# Mutations in an antibody Fv directed at a helix-turn-helix protein

The target was a helix-turn-helix domain-containing protein from Lactobacillales.

Target sequence: MAKKLKLDINTEELIGSREASLEWGKQKDYVRTIYNKYPQRFPEGTIRKFGKQLIVTREGMEAVTGVKRSDLKK

Starting Fv, numbered sequentially along each chain: VH: QVQLVQSGAEVKKPGASVKVSCKASGYNFFMHRINWMRQAPGQGLEWMGWIDPADGDTTYADKFQGRVTFTLDTSISTAYMELSRLRSDDTAVYYCARVEITRNRMASGKWGQGTLVTVSS VL: DVVMTQSPLSLPVTLGQPASISCRSSQSLVDYRGNNFLHWYLQKPGQSPQLLIYLASNRYWGVPDRFSGSGSGTDFTLKISRVEAEDVGVYYCMQSLRLPRTFGQGTKLEIK

All structures and binding effects described here, however plausible, were computed rather than measured.

## Round 1: VH F30Y/D57G

With VH F30Y/D57G, the Fv was predicted to bind more tightly and became the template, the design on which further mutations were made. Like the phenylalanine before it, VH Tyr30 in CDR-H1 lay against target Tyr38 and made a backbone hydrogen bond to target Arg41. In CDR-H2, VH Gly57 gave up a salt bridge to target Lys26, while VH Trp50 gained packing against target Val67. Glycine may have let the loop settle differently, but neither mutation was tested alone.

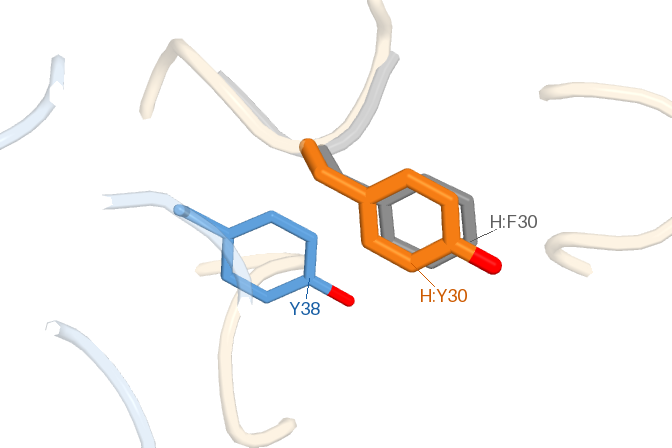
VH F30Y beside target Tyr38, with the old side chain gray, the new one orange and the target blue. In every panel, a dashed line is a polar contact in that particular model; a bond that most other predictions lack is treated as absent in the text.

## Round 2: VH Y30P

VH Y30P strengthened the modelled interaction and was carried forward. Proline kept both the packing against target Tyr38 and the backbone hydrogen bond to target Arg41, so the contacts did not explain the gain. Its ring restricts the backbone and may have steadied CDR-H1 in a suitable shape.

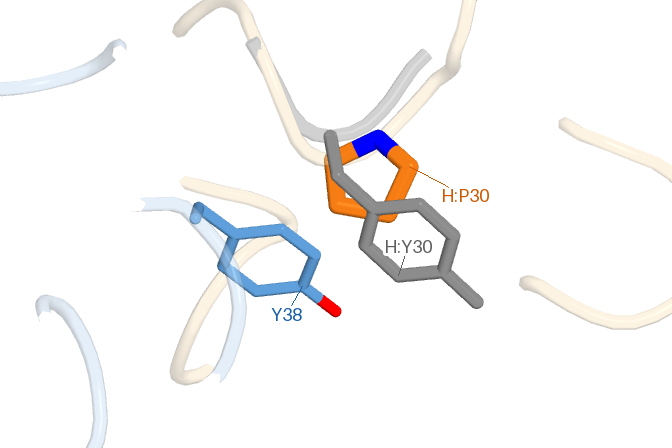
VH Y30P beside target Tyr38.

## Round 3: VH M31L/G57D

VH M31L/G57D left computed binding about level, and the template stood. VH Met31 had touched target Tyr38, Gln40 and Arg41; the similarly nonpolar leucine packed against the first two and kept the backbone hydrogen bond to the third. VH Asp57 restored the salt bridge to target Lys26 with no net benefit, suggesting that this bridge was worth little or that the mutations offset each other.

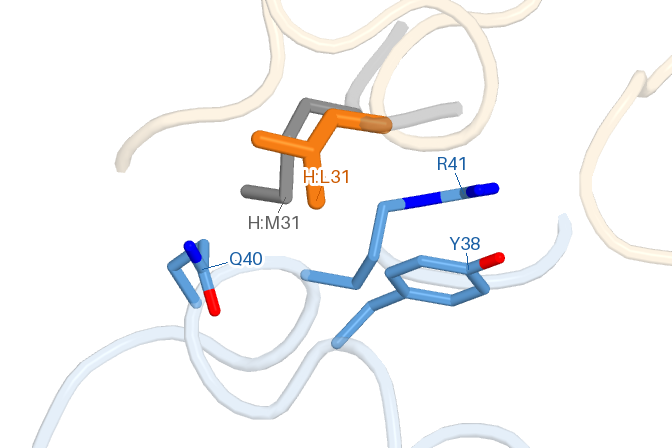
VH M31L among target Tyr38, Gln40 and Arg41.

## Round 4: VH M31Q/R33L and VL R33H/R101Y

Combining VH M31Q/R33L with VL R33H/R101Y put the design far behind in the prediction. VH Gln31 retained only target Tyr38 of methionine's partners. VH Leu33 lost arginine's hydrogen bonds to the target backbone at Ala63 and Val64, and VL Tyr101 lost one at target Gly66. VL His33 still reached target Glu12 and Glu59, but without salt bridges, and VL Asp31 lost its bridge to target Lys68. These losses probably outweighed the few new VL contacts, although no single mutation could be blamed.

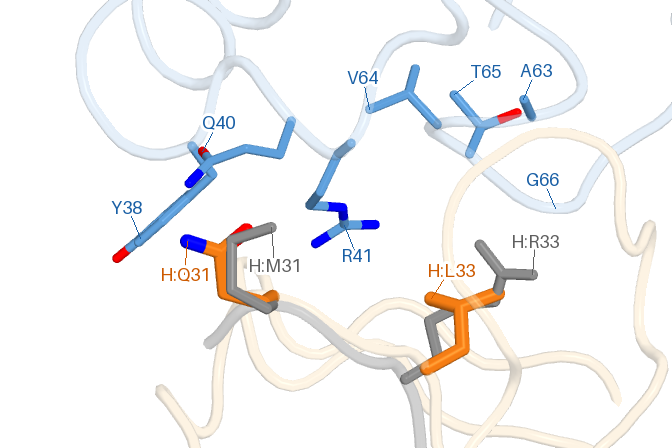
VH M31Q/R33L with target Tyr38, Gln40, Arg41 and Ala63 to Gly66.

## Round 5: VH R33I and VL F37Y

The prediction hardly moved for VH R33I with VL F37Y, and neither was kept. Isoleucine removed a positive charge near target Arg41 but also the hydrogen bonds to the target backbone, perhaps an even trade. VL Tyr37 preserved phenylalanine's packing against target Lys68 and added a hydrogen bond to it, while elsewhere VH Met31 lost contact with target Tyr38.

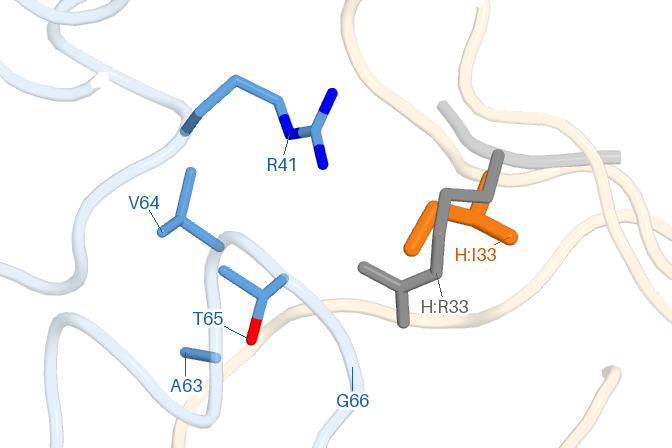
VH R33I with target Arg41 and Ala63 to Gly66.

## Round 6: VH M31N and VL R33N

Computed binding fell sharply with VH M31N and VL R33N. In the template, VH Met31 rested against target Tyr38, Gln40 and Arg41, and VL Arg33 paired with target Glu12 and Glu59. Short, neutral asparagine would seem a poor substitute in either role, but the variant could not be placed reliably on the target, so its contacts remained unknown.

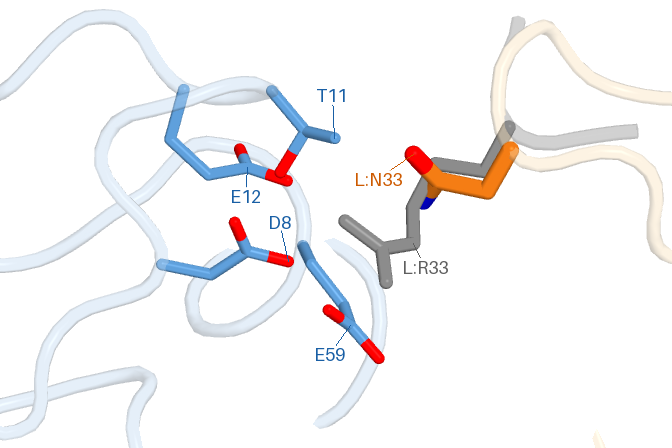
VL R33N, overlaid on the template's pose, near target Asp8, Thr11, Glu12 and Glu59.

## Round 7: VH M31L/T102G/R105Q and VL L97F

VH M31L/T102G/R105Q with VL L97F came out ahead in the prediction and became the template. VH Leu31 kept all of methionine's contacts, and VL Phe97 lay against target Lys68 as leucine had. In CDR-H3, VH Gly102 gave up a glancing contact with target Gln40, and VH Gln105 exchanged a salt bridge to target Glu59 for packing against target Ala63. VH Arg33 lost its hydrogen bonds to the target backbone. A better fit may have outweighed the lost polar contacts, but the gain belonged to the set as a whole.

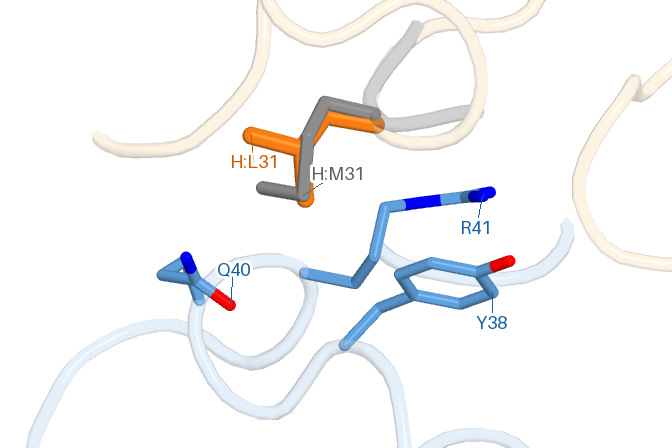
VH M31L with target Tyr38, Gln40 and Arg41.

## Round 8: VH I101L and VL R98K

VH I101L with VL R98K was predicted to bind about as tightly as the template, which was retained. The leucine packed against target Arg41, whereas isoleucine had met target Gln40. In CDR-L3, VL Lys98 lost arginine's hydrogen bond to target Ser70 but kept the salt bridge to target Asp71. Both mutations conserved side-chain character, which probably explained their tolerance.

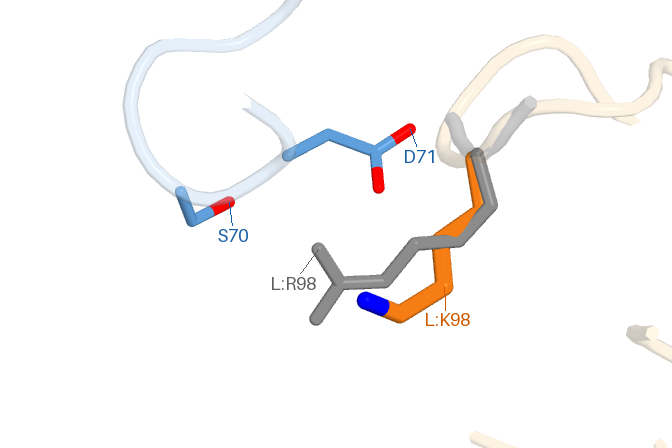
VL R98K beside target Ser70 and Asp71.

## Round 9: VH L31N/D55I

The modelled interaction became much weaker with VH L31N/D55I. VH Asn31 kept the backbone hydrogen bond to target Arg41 but none of leucine's packing, and VH Pro30 lost its own bond to that residue. VH Ile55 still touched target Tyr30 but could not replace aspartate's salt bridge to target Lys26. A polar amide at VH position 31 had again accompanied a large drop, suggesting a need for nonpolar bulk, although other mutations were present each time.

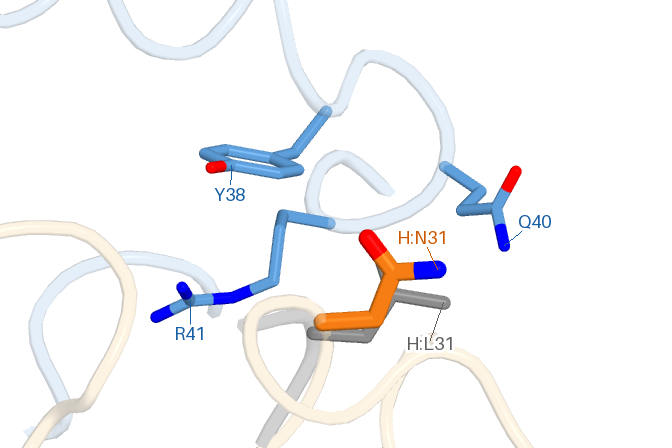
VH L31N among target Tyr38, Gln40 and Arg41.

## Round 10: VL F37M

VL F37M made no appreciable difference to computed binding and was not adopted. Methionine in CDR-L1 lay against target Lys68, as phenylalanine and tyrosine had. The hydrocarbon stretch of that lysine apparently accepted either an aromatic or a flexible nonpolar neighbour.

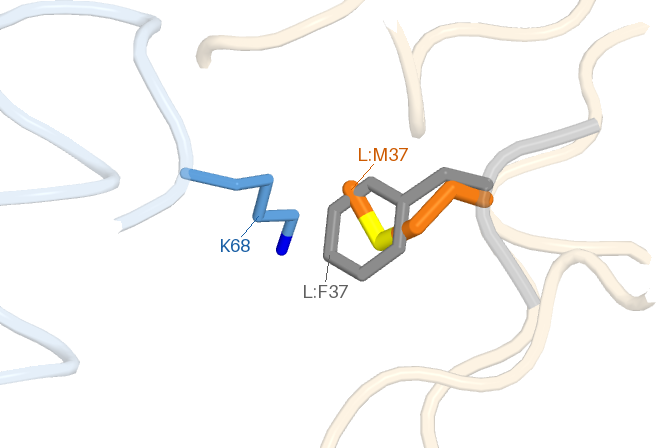
VL F37M beside target Lys68.

## Round 11: VL R33K/R98D

VL R33K/R98D finished roughly even in the prediction, leaving the template in place. VL Lys33 maintained the salt bridge to target Glu59. VL Asp98 replaced an attraction to target Asp71 with a like-charge approach, and VL Leu99 lost its backbone hydrogen bond to the same residue. The contacts did not explain why this reversal was tolerated.

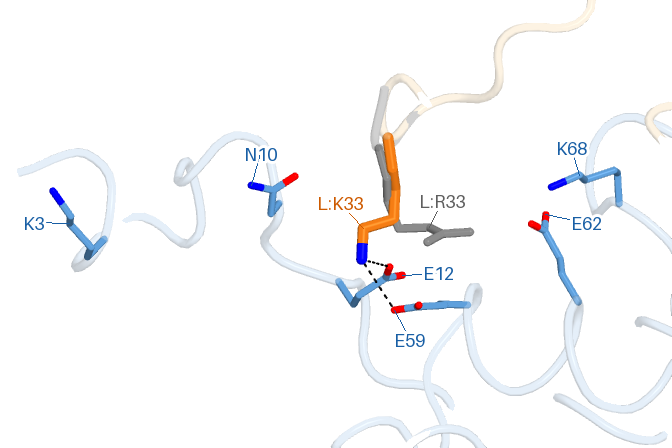
VL R33K with nearby target residues, including Glu12, Glu59, Glu62 and Lys68.

## Round 12: VH P30F

Restoring the original residue with VH P30F left the modelled interaction much as it was, so proline stayed. Phenylalanine packed against target Tyr38 but lacked the backbone hydrogen bond to target Arg41. Proline's earlier advantage over tyrosine therefore did not extend to phenylalanine in this template, which argued against rigidity as a general requirement.

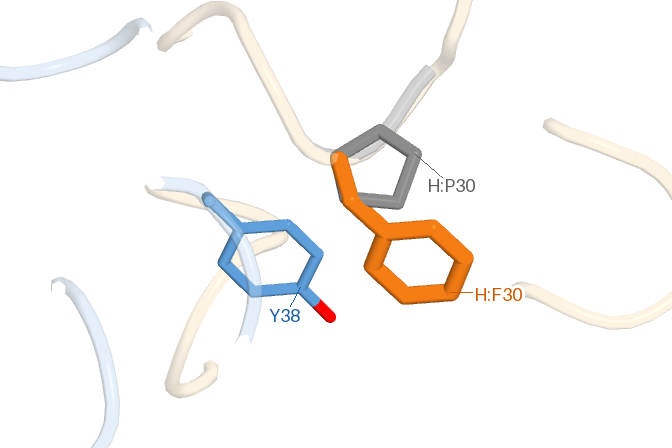
VH P30F beside target Tyr38.

## Round 13: VH R33Y and VL R33K

The variant carrying VH R33Y and VL R33K was predicted to bind more weakly. VH Tyr33 removed the like charge near target Arg41, packed against it and hydrogen-bonded to the target backbone at Val64 and Thr65. VL Lys33 paired with target Glu12 and Glu59. However, VH Pro30, Trp50 and Asp55 lost their respective contacts with target Arg41, Val67 and Lys26. Since the lysine had been tolerated in round 11, the bulky ring was the likelier cause, perhaps by displacing its neighbours.

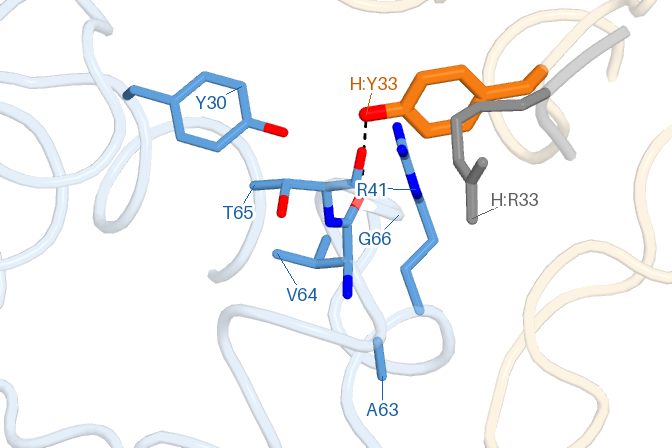
VH R33Y with target Tyr30, Arg41 and Ala63 to Gly66.

## Round 14: VL L99V

Computed binding held steady with VL L99V, and the template was unchanged. The shorter valine lost leucine's packing against target Val67 but kept the backbone hydrogen bond to target Asp71, suggesting that this packing contributed little.

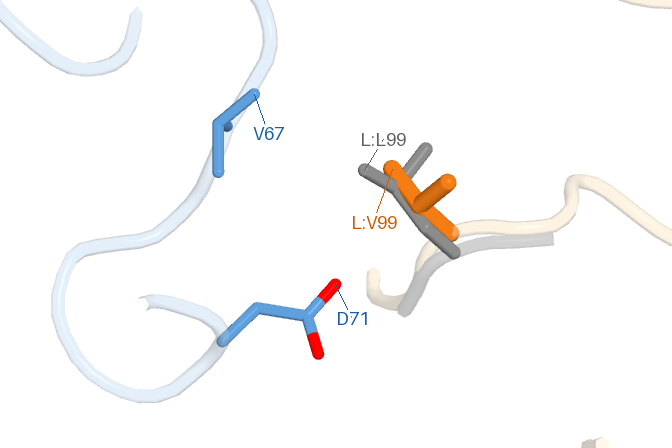
VL L99V near target Val67 and Asp71.

## Round 15: VH P30L/D52G/D55R and VL R98K

VH P30L/D52G/D55R with VL R98K came out far behind in the prediction. No dependable arrangement of the complex emerged, leaving only the old contacts as a guide. VH Asp52 and Asp55 had formed salt bridges with target Arg41 and Lys26, respectively, so removing both acids and adding arginine plausibly turned attraction into repulsion. VL Lys98 had been tolerated earlier, as had variation at VH position 30, though leucine there was never tested alone.

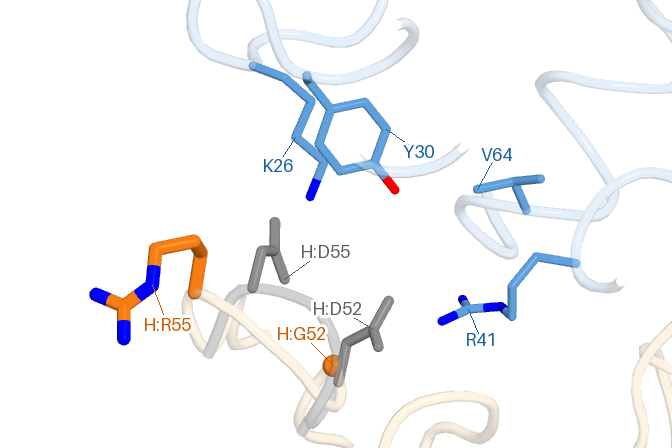
VH D52G/D55R, overlaid on the template's pose, with target Lys26, Tyr30, Arg41 and Val64.

## VH F30P/M31L/D57G/T102G/R105Q and VL L97F

The round 7 template, which also carried the mutations retained from rounds 1 and 2, was the best design overall. It was predicted to bind far more tightly than the starting Fv, with a confidently modelled interface.

Final sequence: VH: QVQLVQSGAEVKKPGASVKVSCKASGYNFPLHRINWMRQAPGQGLEWMGWIDPADGGTTYADKFQGRVTFTLDTSISTAYMELSRLRSDDTAVYYCARVEIGRNQMASGKWGQGTLVTVSS VL: DVVMTQSPLSLPVTLGQPASISCRSSQSLVDYRGNNFLHWYLQKPGQSPQLLIYLASNRYWGVPDRFSGSGSGTDFTLKISRVEAEDVGVYYCMQSFRLPRTFGQGTKLEIK

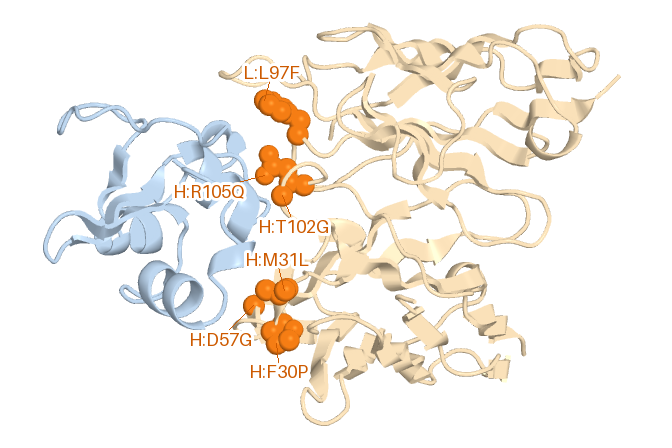
The final complex, with the target pale blue, the Fv pale orange and side chains differing from the start as orange spheres.

The predictions favored a nonpolar leucine or methionine at VH position 31, against target Tyr38, Gln40 and Arg41, with proline or phenylalanine at VH position 30. They also appeared to favor acids at VH positions 52 and 55, facing target Arg41 and Lys26, and a positive residue at VL position 33, facing target Glu59. Large nonpolar side chains at VL positions 37 and 97 suited target Lys68, while VH Trp50, VH Met106 and VL Arg101 engaged the target loop at Gly66.

Salt bridges from VH positions 57 and 105 and VL position 98 seemed dispensable. The changes to avoid, all inferred from combined mutations, were polar amides at VH position 31, tyrosine at VH position 33, and loss of the complementary charges at VH positions 52 and 55 or VL position 33.